The binder covers a surface of Leptospira SCO1/SenC where a loop bearing charged and aromatic side chains lies beside a largely hydrophobic patch of strands and their connecting loops. It is a helical minibinder of 72 residues.

Target sequence: MNFFKTNYKNIIYSLFILGVGFGVGFYMKKKPSSRFASEAPVVEWKTAILKDTEGNSVRPSELPGKLFVVYFGFSHCPDMCPMALNDIENAFTVLKEDSKDITPVFITIDPERDTPEVLRKYISHFPGKELVALTGGKDQISTLQKGFGVFSQKTQIPQGNGEYGMDHTLFIYLVDRTGNILRAYPTGIKGEELAKEISELL

Starting binder sequence: SLPEELMILLKELYKKSTKQNQEVVKEFMEFLKENPDRTKEELQLDIYRLFRNMNPDNKPMDVPQKIIESLR

Here is the predicted structure of the unmutated complex.
């Protein structure tokens, strides 16, 4: 109903009014496939070599599971990362046995501070379904971040509750074994809702 | 159906974007117009793809937080 108002204010609405009946814009719309209709898998899901909390080399695509709940964060993150991890943990509590084929994955964006030992201590504060926490070489992490479109900024100042930081673009991703991103949710999705979304993919 | 607020915010994003990113935003708005039955969850993935395409070099960028919040 209200999209007439939105479309009227947009270039698209103007084009429809002017272009209807003559077809030049119509032909252009029918020919090309939109880059937003589909997206290639994240190749780095298969090719990156990271380290788990025991220091073992791990390729993310070789983790057990059919579906992966992926979150990029770091141990020195104040409120947003703990909240996201709690929401993921709550989702697994709701899923119960349906979570057997689903692996929650935490990938650090701060590998210089997040050694395997630091991450092991950090994730021990989230005692639900065991989280796979991954670190690795700076270049391997950066390449995986680029594949997911995750940026990070070393000079960013942590902010308290009620303020927005530069990390508001971080998402929780639902990823299959081949690196297809099936869903992407801004942080703040509640665990019950996340569990419902996961159930629709099983 | 598309939220009216989202289309207003995308128009504002278009106006503030570089010429290169104006093409990306324009293409995205065309995609949404051609796919009016997107669910809220599908729109969240669509918005992620928009931001990824606007930032191919994966540099720090100001993410329009209002666009993200319009989908919650």
């Amino acid at each position: 109903m209200n999209f007439f108002k939105t479309n009227y204010k947009n270039i698209i609405y103007s084009l429809f009014i002017l272009g209807v009946g003559f077809g030049v814009g119509f032909y252009m719309k029918k020919k090309p496939s939109s880059r937003f209709a589909s997206e290639a898998p994240v190749v780095e899901w298969k090719t990156a070599i990271l380290k788990d909390t025991e220091g073992n080399s791990v390729r993310p695509s070789e983790l057990p599971g059919k579906l992966f709940v992926v979150y990029f964060g770091f141990s020195h993150c104040p409120d947003m990362c703990p909240m996201a991890l709690n929401d993921i943990e709550n989702a697994f509590t709701v899923l119960k046995e349906d979570s057997k084929d689903i692996t929650p994955v935490f990938i650090t964006i701060d590998p210089e501070r997040d050694t395997p030992e630091v991450l092991r201590k950090y994730i021990s504060h989230f005692p639900g379904k065991e989280l796979v926490a991954l670190t690795g070489g700076k270049d391997q992490i950066s390449t995986l971040q680029k594949g997911f479109g995750v940026f990070s900024q070393k000079t960013q100042i942590p902010q308290g509750n009620g303020e927005y930081g530069m990390d508001h673009t971080l998402f929780i991703y639902l990823v299959d074994r081949t690196g297809n991103i099936l869903r992407a949710y801004p942080t703040g999705i509640k665990g019950e809702e996340l569990a419902k979304e996961i159930s629709e993919l099983l | 159906s598309l939220p009216e607020e989202l289309m207003i915010l995308l128009k504002e994003l278009y106006k503030k974007s570089t010429k290169q990113n104006q093409e990306v935003v324009k293409e995205f708005m065309e995609f949404l117009k051609e796919n009016p039955d997107r669910t809220k969850e599908e729109l969240q993935l669509d918005i992620y793809r928009l931001f990824r395409n606007m930032n191919p070099d994966n540099k720090p960028m100001d993410v329009p937080q209002k666009i993200i919040e319009s989908l919650r």

The structures and all effects on binding come from computational prediction, so they are plausible estimates rather than measurements. Each step makes an edit to the incumbent, the best design so far, and is compared with it.

## Step 1: D62W

D62W is predicted to weaken binding. Binder Asp62, in helix 4, has no persistent contact with the target, and the tryptophan variant cannot be placed reliably. No lost contact explains the result, and Asp62 stays.

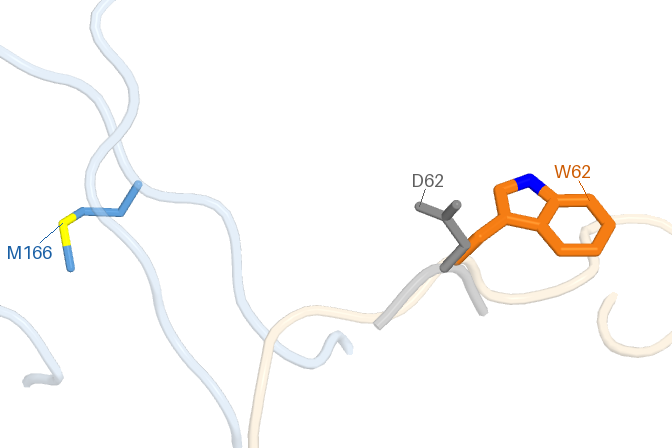
D62W is shown near target Met166, with the old side chain in gray, the new one in orange and the target in blue. The close-ups each come from a single predicted structure, whose polar contacts are dashed; the text goes by what most predictions agree on, which may be fewer bonds.

## Step 2: I68Y

With I68Y, predicted binding is reduced. Binder Ile68, in helix 4, rests against target Pro186, whereas tyrosine leaves the binding mode uncertain. The larger, more polar side chain may fit this nonpolar contact poorly, and the edit is dropped.

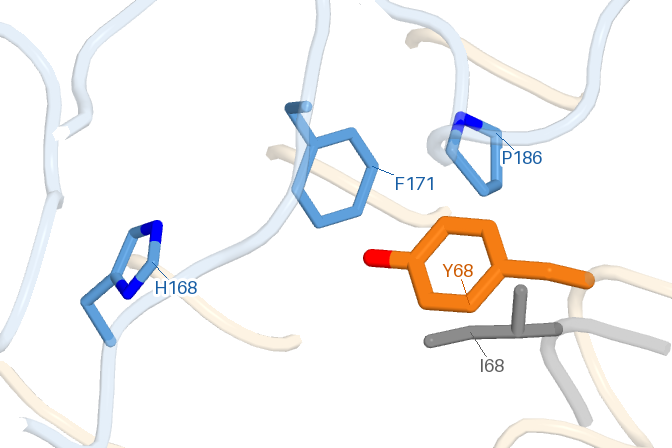
I68Y is shown with target His168, Phe171 and Pro186.

## Step 3: R52M

The modelled interface deteriorates with R52M. Binder Arg52, in helix 3, forms a salt bridge with target Glu39 and a hydrogen bond to the backbone of target Gly147, and lies against Gly149. Methionine is long and flexible but can reproduce neither polar interaction, which may be why no dependable complex emerges. Arg52 is retained.

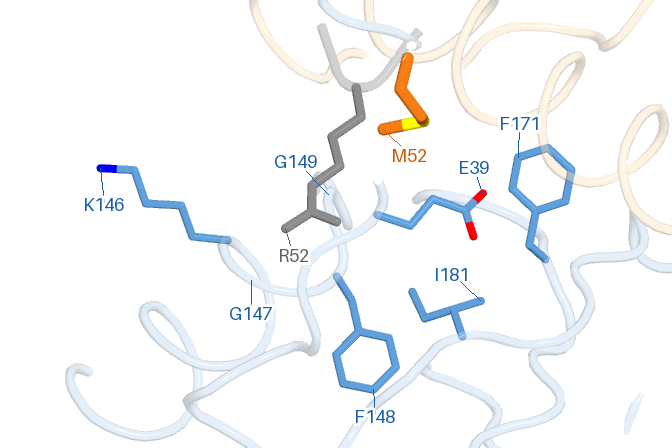
R52M is shown with target Glu39, Gly147, Gly149 and their neighbours.

## Step 4: Y48F

Y48F reduces predicted binding. Binder Tyr48, in helix 3, sits among target Phe171, Tyr173, Ile181 and Ala184 and hydrogen bonds to the backbone of Phe148. Phenylalanine lacks only the hydroxyl, yet the binder's placement becomes uncertain, suggesting that this group helps position the starting design. Tyrosine stays.

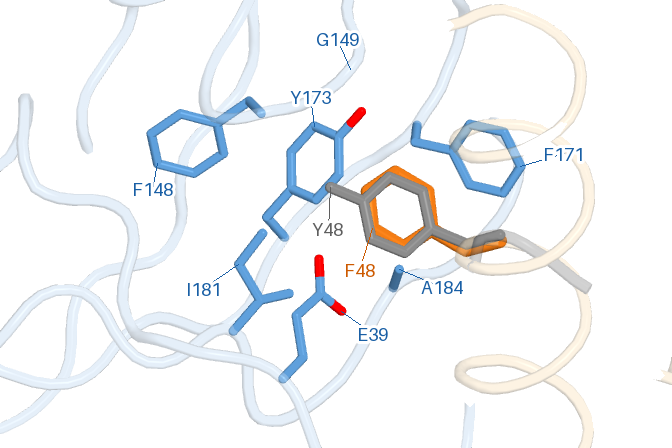
Y48F is shown among target Phe148, Phe171, Tyr173, Ile181 and Ala184.

## Step 5: R52Q

R52Q is predicted to weaken binding greatly. Glutamine can donate hydrogen bonds, but it is neutral and shorter than binder Arg52, so it probably cannot engage target Glu39 and the Gly147 backbone in the same way. The complex is poorly defined, and the incumbent stands.

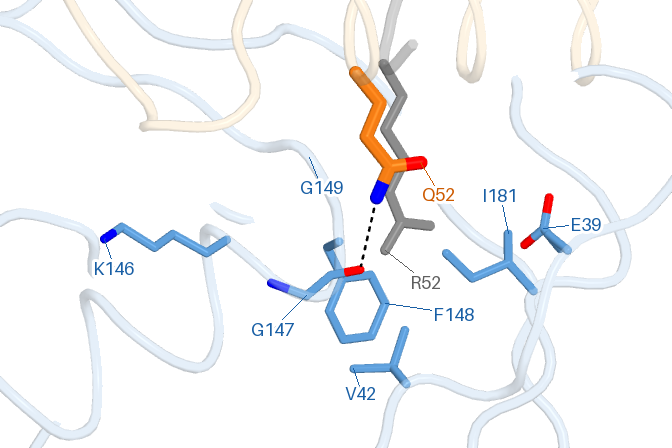
R52Q is shown with target Glu39 and the stretch from Lys146 to Gly149.

## Step 6: R49T

Predicted binding is sharply reduced by R49T. Binder Arg49, in helix 3, lies against target Glu39 and forms a salt bridge with it, while the threonine variant has no well-defined position on the target. Loss of the charge pair is a likely cause, perhaps compounded by threonine's lower preference for helices. Arg49 is kept.

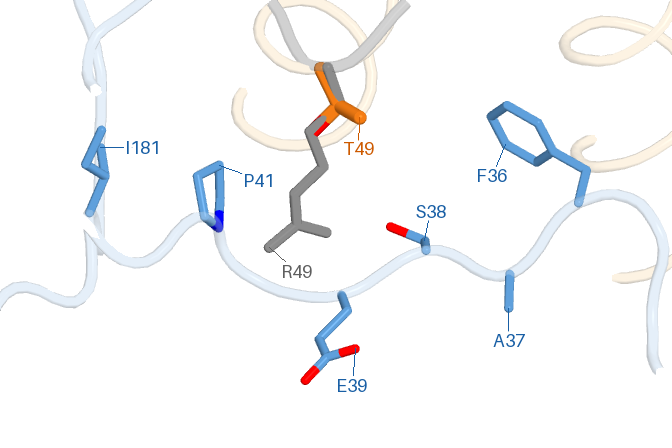
R49T is shown beside the target loop containing Phe36, Ser38 and Glu39.

## Step 7: M29F

M29F leaves predicted binding essentially unchanged. Neither methionine nor phenylalanine at this position in binder helix 2 makes a lasting target contact, consistent with a neutral exchange of hydrophobic side chains. The edit is not carried forward.

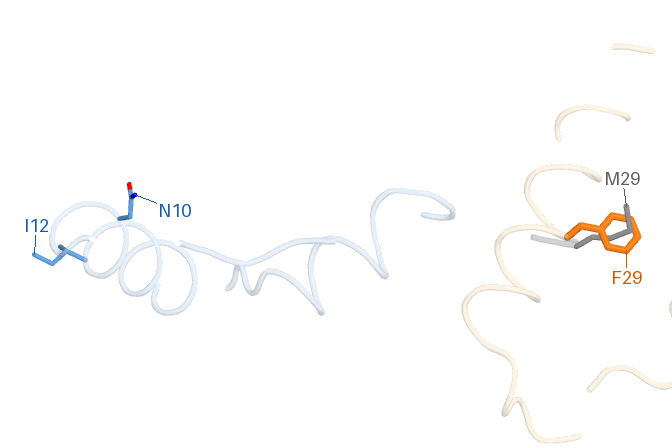
M29F is shown with target Asn10 and Ile12.

## Step 8: E41D

With E41D, the modelled interface deteriorates severely. Binder Glu41, in helix 3, touches target Glu197 and sits close to the like charges of both that residue and Glu193. Aspartate keeps the negative charge on a shorter side chain and is less favorable in helices. Either feature could matter, but the variant's structure is too uncertain to tell. Glu41 remains.

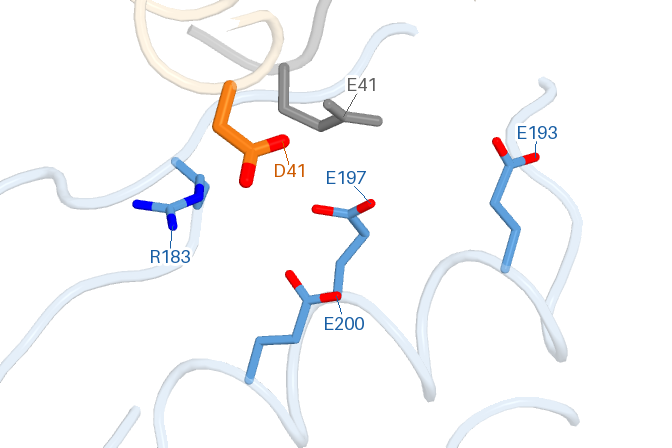
E41D is shown with target Arg183, Glu193, Glu197 and Glu200.

## Step 9: F31D

F31D greatly reduces predicted binding. Binder Phe31, in helix 2, covers target Phe36 and Ala37, and with aspartate no reliable arrangement is found. A small, charged side chain is probably a poor partner for these nonpolar loop residues. The starting design remains the incumbent.

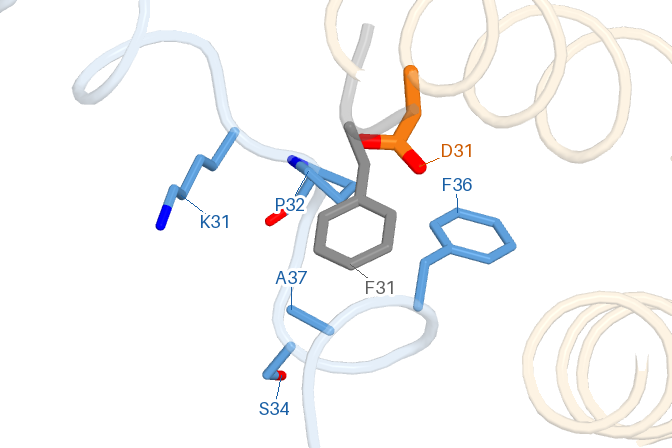
F31D is shown with target Ser34, Phe36 and Ala37.

## Step 10: F28Y

F28Y is predicted to strengthen binding greatly. Binder Tyr28, in helix 2, lies against target Phe36 just as phenylalanine does, and the contact changes occur elsewhere. Binder Gln44 now meets target Pro186, binder Arg49 meets target Ser38, and binder Asn53 gains a hydrogen bond to target Arg35 while losing contact with Phe36.

The added hydroxyl has no evident hydrogen bond partner on the target, so the benefit may come from a small adjustment in how the binder sits, with the aromatic contact preserved. The F28Y variant becomes the incumbent.

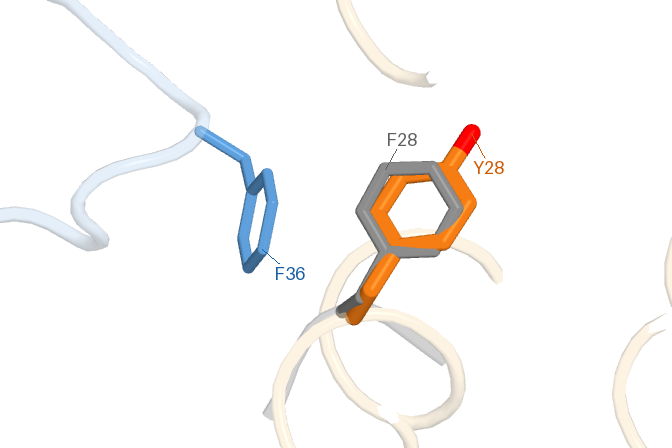
F28Y is shown beside target Phe36.

## Step 11: N55S

The modelled interface improves with N55S. Binder Asn55, in a loop, only grazes target Phe151, and serine has no persistent target contact. In helix 3, binder Leu45 gains contacts with target Ile181 and Leu182, and binder Ile47 with target Phe171. Meanwhile, binder Glu41 stops touching target Glu197, and binder Tyr48 loses its contact with target Phe171 and its hydrogen bond to the Phe148 backbone.

The smaller loop residue may let helix 3 settle differently on the hydrophobic patch. N55S is carried forward with F28Y.

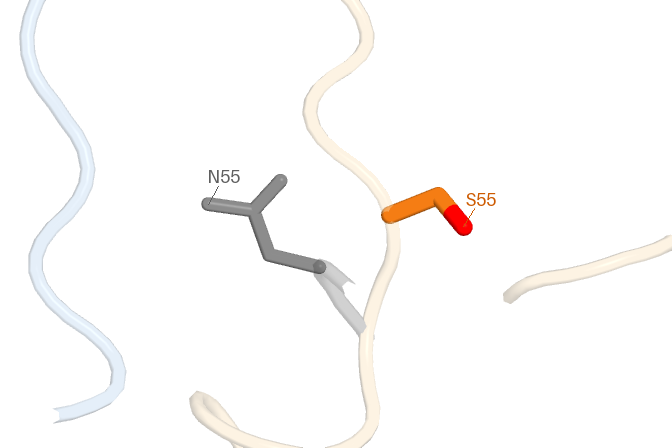
N55S is shown with the old binder superimposed on the new pose.

## Step 12: R52K

Predicted binding is strongly reduced by R52K. In the incumbent, binder Arg52 hydrogen bonds to the backbone of target Ala40, Pro41 and Gly147. Lysine keeps only the Gly147 bond, although it forms a salt bridge with target Glu39 and touches Phe148 and Gly149. The helix 3 contact changes from step 11 also reverse.

Positive charge alone thus appears insufficient. Arginine's broad guanidinium group can probably link separate stretches of target backbone in a way that lysine's amine cannot. Arg52 stays.

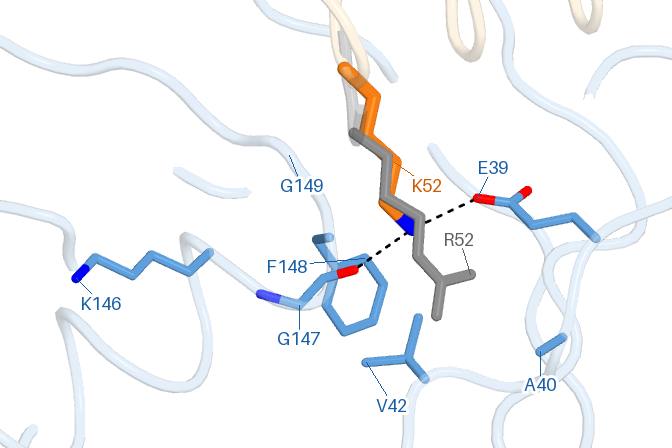
R52K is shown with target Glu39, Ala40, Gly147, Phe148 and Gly149.

## Step 13: D46V

D46V is predicted to weaken binding severely. Binder Asp46 makes only glancing contact with target Phe36, and the valine variant cannot be positioned with confidence. The contacts do not explain so large an effect, though branched valine might disturb helix 3. The edit is discarded.

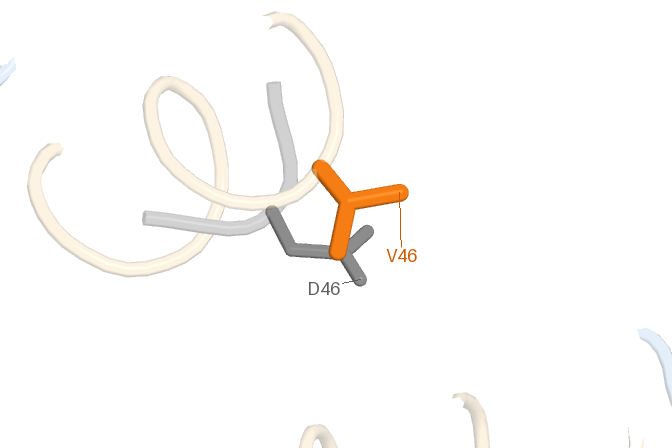
D46V is shown with no target residue near enough to be drawn.

## Step 14: F51I

The modelled interface deteriorates sharply with F51I. Binder Phe51, in helix 3, spans target Gly149, Phe151, Thr169 and Phe171, whereas isoleucine reaches only Phe171. The helix 3 contacts also revert as in step 12. This patch seems to need the reach of a flat ring as well as hydrophobicity, and Phe51 is retained.

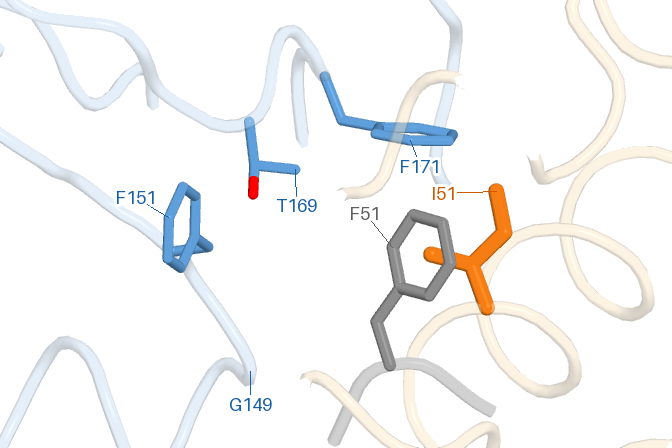
F51I is shown with target Gly149, Phe151, Thr169 and Phe171.

## Step 15: K59V

With K59V, predicted binding is improved. Binder Lys59, in a loop, hydrogen bonds through its backbone to target Gln153, while valine instead rests against target Phe151. Binder Pro56 and Pro64 also close in on that ring, and the backbone of binder Arg52 gains a hydrogen bond to target Lys146. A nonpolar cluster around the ring plausibly outweighs the lost bond. K59V joins the incumbent.

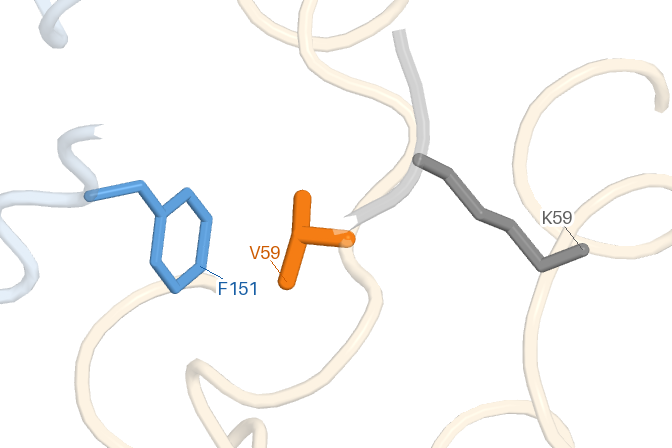
K59V is shown beside target Phe151.

## Step 16: N53E

Predicted binding is about the same with N53E. Binder Asn53, in helix 3, lies against target Arg35 and hydrogen bonds to it. Glutamate keeps the contact and substitutes a salt bridge, apparently an even trade. The incumbent keeps Asn53.

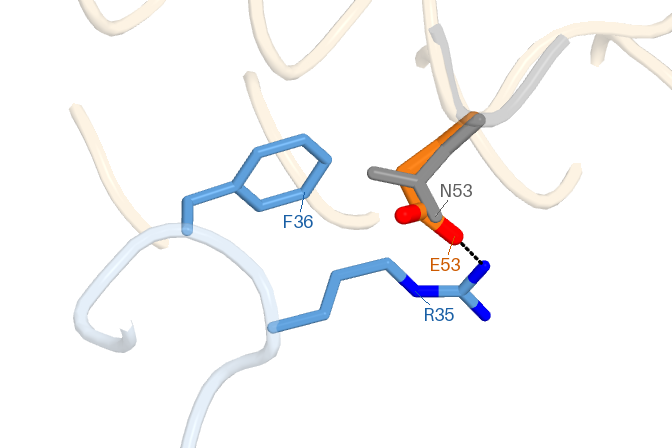
N53E is shown with target Arg35 and Phe36.

## The best design and what the target favors

The best design in the series is F28Y/N55S/K59V, whose predicted binding is greatly improved over the start and whose interface is modelled with confidence.

Final binder sequence: SLPEELMILLKELYKKSTKQNQEVVKEYMEFLKENPDRTKEELQLDIYRLFRNMSPDNVPMDVPQKIIESLR

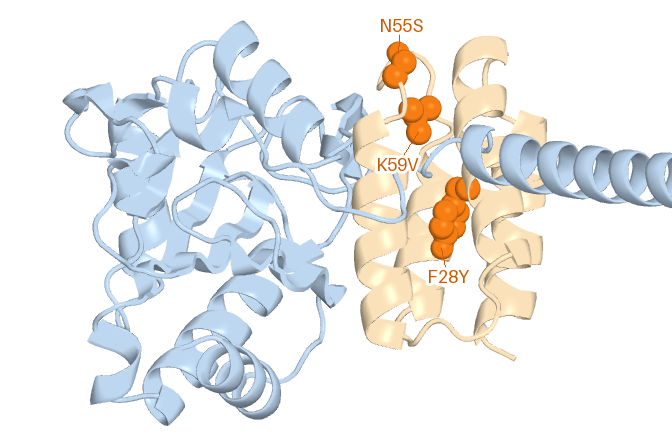
The final complex is shown with the target in pale blue, the binder in pale orange and the F28Y/N55S/K59V side chains as orange spheres.

The predictions favor a binder whose helix 3 joins the target's Arg35 to Pro41 loop with the adjacent hydrophobic patch. At the loop, they favor aromatic binder residues, Tyr28 and Phe31, against target Phe36, and binder Arg49 opposite target Glu39. Binder position 52 does best with arginine, which bonds to the target backbone; methionine, glutamine and lysine all fall short. Binder position 53 accepts either asparagine or glutamate opposite target Arg35.

On the patch, the favored binder residues are Tyr48 against target Phe148, Tyr173 and Ile181, Phe51 across target Gly149, Phe151 and Thr169, and Ile68 against target Thr169, Phe171 and Pro186. Binder Leu45 and Ile47 add nonpolar contacts, though neither is varied here. In the binder's loop, the predictions favor nonpolar Val59 against target Phe151 and the small serine at position 55.

The predictions argue against replacing the ring at binder position 31 with an acid, removing the charge at 49, or placing bulky aromatics at 62 or 68. They also disfavor aspartate at 41 and valine at 46, for less clear reasons. Chemical similarity is no guarantee on this surface, since Y48F, E41D and R52K all reduce predicted binding.